User: Here are the target, a DUF2507 domain-containing protein from Lentilactobacillus, and a 65-residue minibinder. How does the starting design sit?

Target: MDNEAYTTIINDPHMADLLGQELIRDDLLPSILGSDNHDISYWAGKHLARNHRLATYDDLIAFFDQFKLGKLNLLKKSGQQLNWELSGPIVKNRLDLFDDPDFYLETGFIAQSCQYILNQVAEAEITKTNPAKGIVLISTYLGKDKPVDDQESDKMFTIAHSDTDQSEDLDSDH

Starting design: SIIEELLPIVDIAIAILKPEWDKFKKESKKGKSKNEDEGYKVLRLFVIAKIIKFILEQELEAENN

Backbone model:
């Protein structure tokens, strides 16, 4: 853990409360899992998304905010690809604290959530990490195949919104 | 020591589990959900083995000090 970054963060009450989870995710888990940490975390992120199934992109963005994963923004959607930006002070701090913080859990969660939202096989990757700006770019790639048994075993997670636009979402993919 | 005897056994378990998990990862990318619960079972066992190995390595380090 970088000591100068720690000293800055400990003086911000909102960010200081997150040091415990950052220590577990980016120090303890890499010590246990070694070189497999990012690969395991991607699939762990997919598993979390199966247990917290989200219906819309707005739900996904709200989940990232409420669970302190960062500010998630959809930059571009094309036919077979979505481009995401993960940013904000939480992301910046993790990049300042550690040399190789894990964002593959978030990446796997995005992949699985997109698979549910679009009803298409989805995978994702980190395409760029900019530590100086505190930005992680994530691309989701959509396959031609539809997932099998996508709706049966998973439980919808009703995330709280203050957004007045909660009526039926036209991008709820049927 | 018992720790030195257990480490090779755990390494064998990891060597068996890693290829099985790699196989399920490849199959899961095809959208076959009926294989995903089995894949996550393999992943859980792989993670458990990694945790056991970490503990044994910490205990071995303590024995040598």

Expert: Every structure and effect here is a prediction, with no binding measurements behind it. The binder has two helices joined by a loop. On its first helix, W21, K25 and S28 gather around target W43, and K25 forms a salt bridge with target D39. In the loop, G31 shares a backbone hydrogen bond with target V148.

Along the second helix, L43, F46, V47, I51 and F54 cover a largely hydrophobic strip that includes target I32 and I40, while Y40 lies against target W43, H47 and R50. Binder E36 and D37 pair with target R50, and binder K50 with target D36.

User: How do the binder mutations K29→Y and S33→V fare in the first round?

Expert: K29 ends the first helix against target E123, and loop residue S33 grazes target V148 and D149. The pair comes out far behind the starting design in the prediction. No reliable pose emerges. Losing a positive charge beside a glutamate may matter, but the two effects cannot be separated.

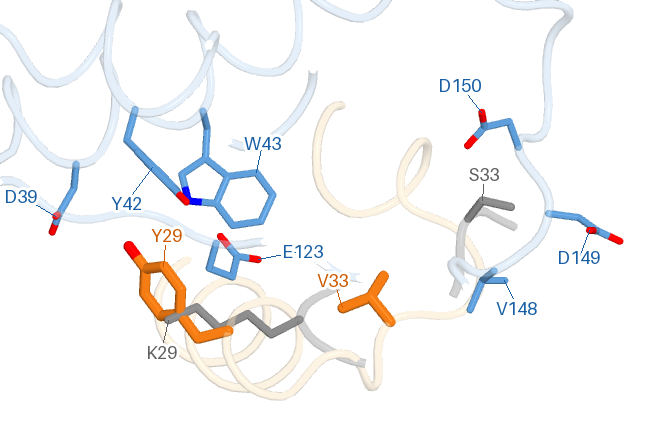
K29→Y and S33→V near target W43, E123, V148 and D149, with old side chains gray, new ones orange and target residues blue. In every panel, a dashed line is a polar contact in that particular model; the text follows the consensus of the predictions, so the two can differ.

User: What about K29→E with S33→N?

Expert: These replace the same lysine by target E123 and the same serine by target V148 and D149. The predicted loss is large, and the binder's placement becomes uncertain. Glutamate would face another acid, a plausible source of repulsion.

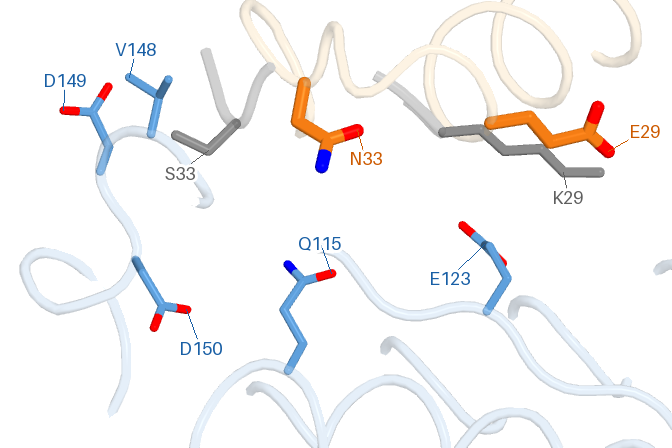
K29→E and S33→N, overlaid on the earlier pose, with target E123, V148 and D149.

User: And K34→L with E36→L?

Expert: K34, in the loop, brushes target D149, while E36 opens the second helix with its salt bridge to target R50. This variant falls far behind in the prediction. There is no dependable pose to inspect, though leucines seem poorly suited to such a charged patch.

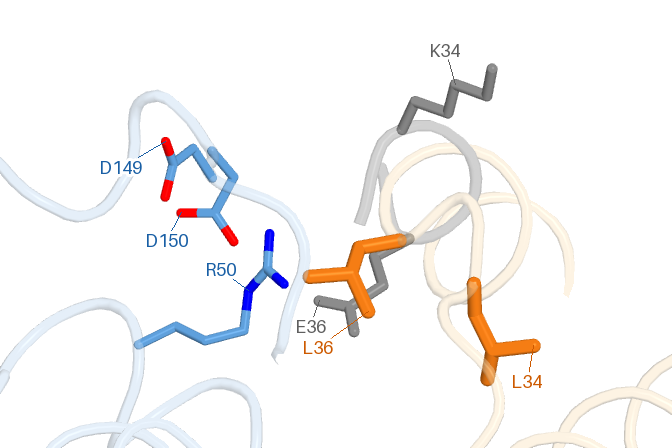
K34→L and E36→L with target R50, D149 and D150.

User: What happens with W21→F and S33→A?

Expert: W21 rests on target D39, I40 and W43, and S33 only skims the target's loop. The result is a large predicted loss. Both side chains shrink, but without a trustworthy pose the cause stays open.

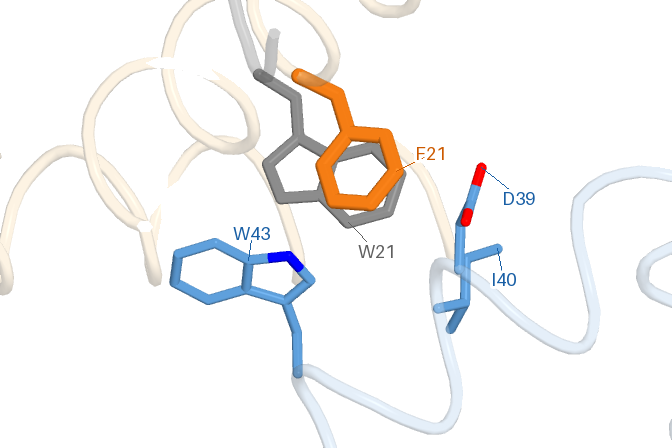
W21→F with target D39, I40 and W43.

User: How about S28→Q with E36→A?

Expert: S28 sits against target W43, and E36 pairs with target R50. The design comes out behind in the prediction. Q28 still meets the tryptophan, whereas A36 makes only glancing contact with target R50 and D149. The missing salt bridge is a reasonable suspect, although the bulkier glutamine could contribute.

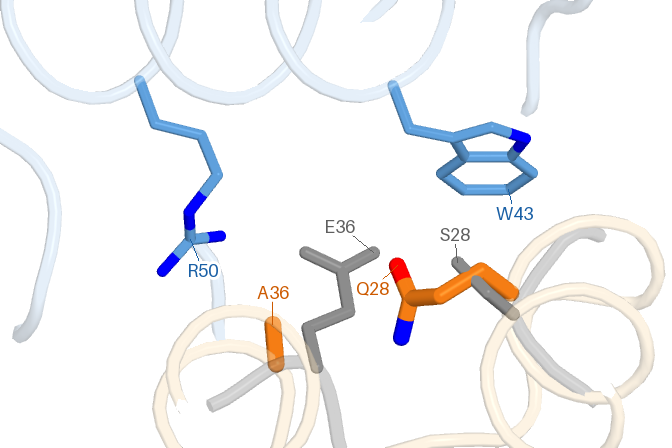
S28→Q and E36→A with target W43 and R50.

User: What do S33→V and F54→Y do?

Expert: S33 lightly touches target V148 and D149, and F54, on the second helix, covers target S31 and I32. Together they give a predicted gain and become the running best. V33 grazes target V148, and Y54 keeps the same partners as phenylalanine, so contacts explain little. Valine is evidently acceptable here, which casts more suspicion on K29→Y in the first round.

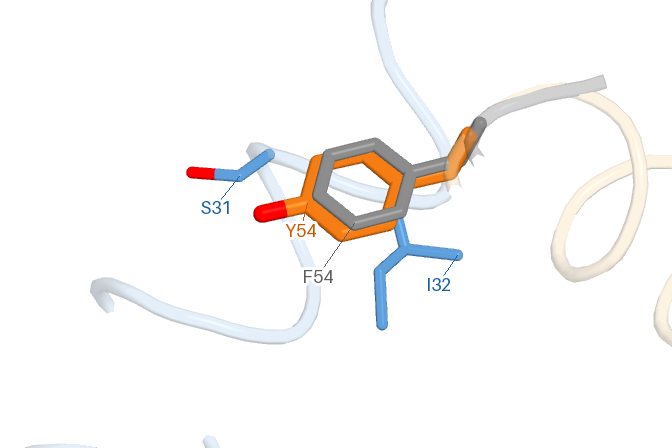
F54→Y with target S31 and I32.

User: What about N35→D with E36→K?

Expert: Loop residue N35 has no lasting target contact, and E36 now just brushes target R50 and D150. The prediction puts this far behind the running best. D35 stays free and K36 lies against target D149, but G31 loses its backbone hydrogen bond to target V148. The altered charges may shift the loop.

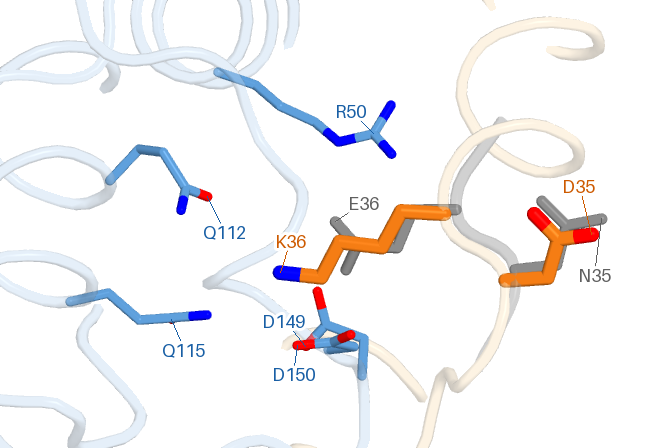
N35→D and E36→K with target R50, D149 and D150.

User: And K18→I with E38→D?

Expert: K18, on the first helix, grazes target D36, while E38, on the second, has no regular partner on the target. This pair comes out ahead in the prediction and joins the running best. Neither new residue holds a target contact, but W21 gains a hydrogen bond to target D39. Any benefit is probably indirect, perhaps through how the helices settle.

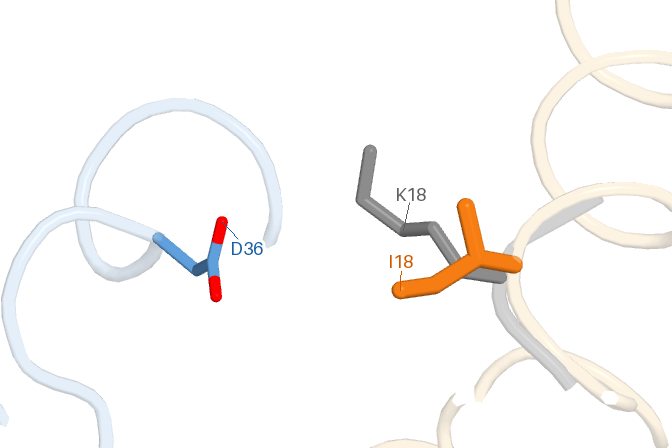
K18→I with target D36.

User: How do K34→L and L43→V fare?

Expert: K34 now lies against target V148 and D150, with a backbone hydrogen bond to the latter. L43, on the second helix, nestles against target I40 and W43. A large predicted loss follows, with no convincing pose. Valine has less reach and favors helices less than leucine, and removing the lysine takes a positive charge from an acidic neighborhood.

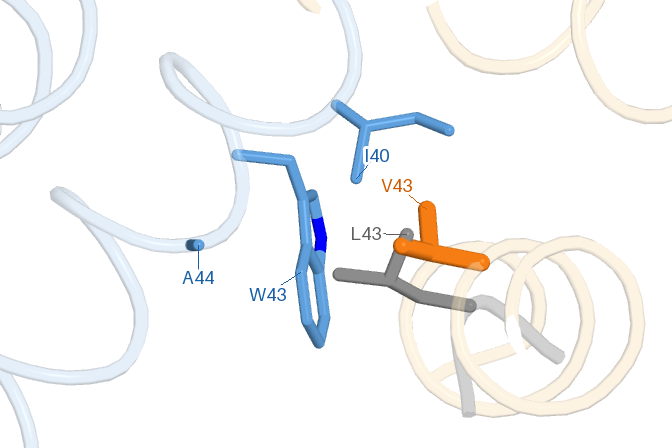
L43→V with target I40, W43 and A44.

User: What about D37→E with Y54→F?

Expert: D37 forms a salt bridge with target R50, and Y54 covers target S31 and I32. The prediction is about level, so the running best stands. E37 keeps the bridge and adds a hydrogen bond to target H47, while F54 retains the same partners. Unless the effects cancel, either acid and either ring will serve.

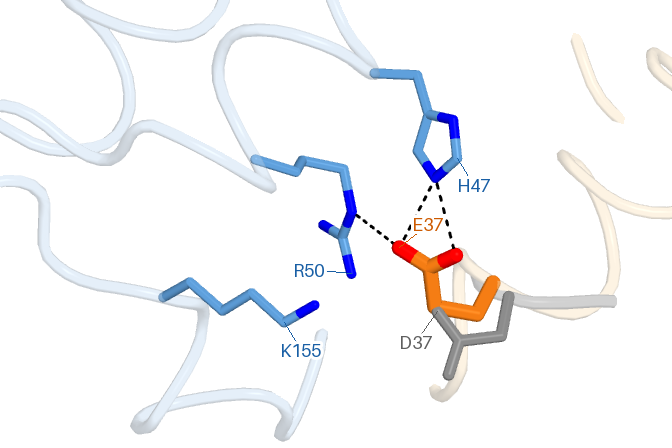
D37→E with target H47 and R50.

User: And K29→D with E36→Q?

Expert: K29 leans on target W43 and E123, and E36 skims target R50 and Q112. These land far behind in the prediction. D29 sits close to the like charge of target E123, while Q36 rests on target R50 and D150. Repulsion is plausible, though losing the positive charge may suffice, since neutral tyrosine also featured in a loss.

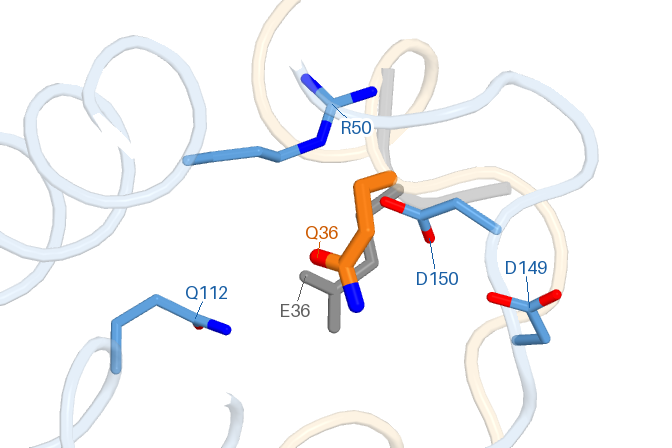
E36→Q with target R50, Q112, D149 and D150.

User: What happens with L43→R and I51→F?

Expert: L43 contacts target I40 and W43, and I51, further along the helix, meets target I32. The predicted loss is large, and no pose can be trusted. Arginine would push a charge into a hydrophobic patch, and phenylalanine may crowd its spot.

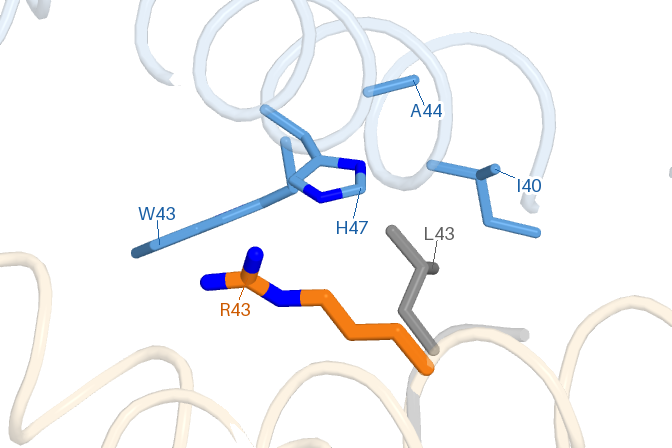
L43→R, overlaid on the earlier pose, with target I40, W43, A44 and H47.

User: How about W21→E with K34→V?

Expert: W21 hydrogen-bonds to target D39 and rests on target W43, while K34 lies along target V148 and D150. The variant comes out far behind in the prediction, without a reliable placement. Glutamate would trade ring packing for a negative charge near an aspartate, and valine again removes the loop's lysine from beside target acids.

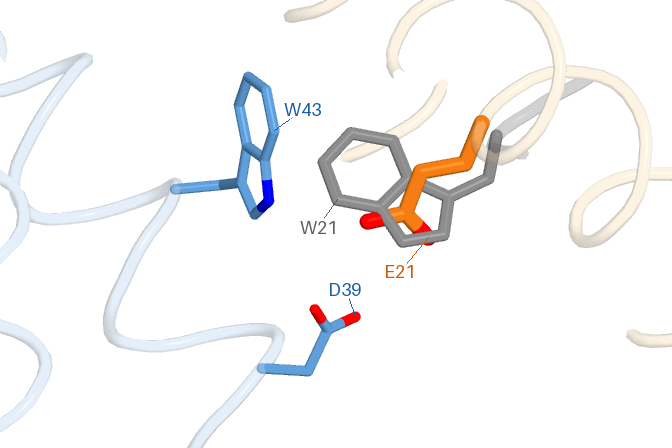
W21→E, overlaid on the earlier pose, with target D39 and W43.

User: And V33→L with N35→T?

Expert: Both loop residues make only light contact, V33 with target V148 and N35 with target R50. The pair brings a large predicted loss and an uncertain pose. Such faint contacts do not explain it, though the loop's shape may depend on these side chains.

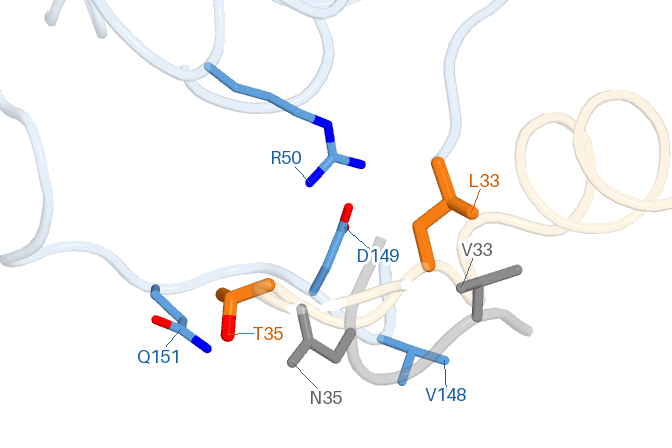
V33→L and N35→T with target R50, V148 and D149.

User: What do W21→F and E59→M do?

Expert: W21 has its hydrogen bond to target D39 and its packing on target W43. E59, late in the second helix, makes no sustained target contact. This is a predicted gain, and both mutations enter the running best. F21 keeps the packing without the hydrogen bond, and M59 stays off the target, so neither clearly earns the credit. W21→F earlier lost alongside S33→A, which suggests that its companion or the surrounding sequence matters.

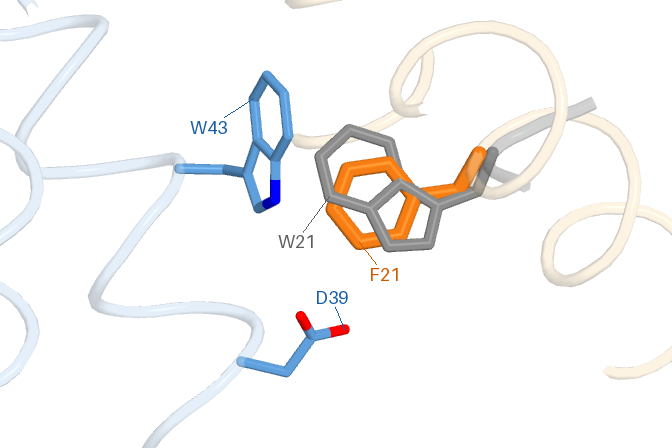
W21→F with target D39 and W43.

User: What about I18→K with K29→R?

Expert: I18 has no persistent target contact, and K29 rests on target W43 and E123. The prediction is essentially unchanged, and neither mutation is carried forward. K18 grazes target D36, R29 keeps the lysine's partners, and binder K50 picks up contact with target I40. Arginine probably fits because it preserves a long, positive side chain.

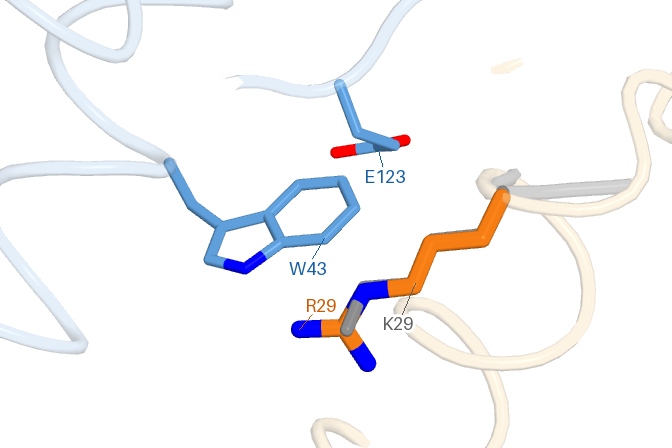
K29→R with target W43 and E123.

User: Which design is best overall?

Expert: The one carrying K18→I, W21→F, S33→V, E38→D, F54→Y and E59→M. It comes out far ahead of the start in the prediction, with a confidently modelled interface.

Final design: SIIEELLPIVDIAIAILIPEFDKFKKESKKGKVKNEDDGYKVLRLFVIAKIIKYILEQMLEAENN

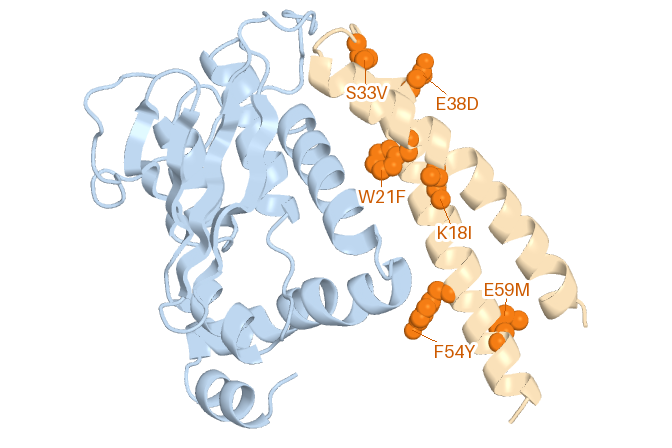
The final complex, with the target pale blue, the binder pale orange and side chains that differ from the start as orange spheres.

User: So what does this target want from a binder?

Expert: The predictions favor nonpolar cover for its helical surface. Binder F21, F24, K25, S28, K29 and L43 surround target W43. Binder L43, F46 and V47 cover target I40, binder I51 and an aromatic ring at 54 cover target I32, and binder Y40 lies across target K46, H47 and R50.

Around that core they favor complementary charges: binder K25 for target D39, binder K50 for target D36, an acid at binder 37 for target R50, and lysine or arginine at binder 29 near target E123. The binder's loop adds hydrogen bonds from the G31 backbone to target V148 and from N35 to target R50.

Because mutations came in pairs, the cautions are tentative. The predictions disfavor acids at binder 21 or 29, a shorter or charged residue at 43, and hydrophobic replacements for K34. They also favor keeping binder E36: although it ends up near the like charge of target D149, every variant that replaces it falls behind.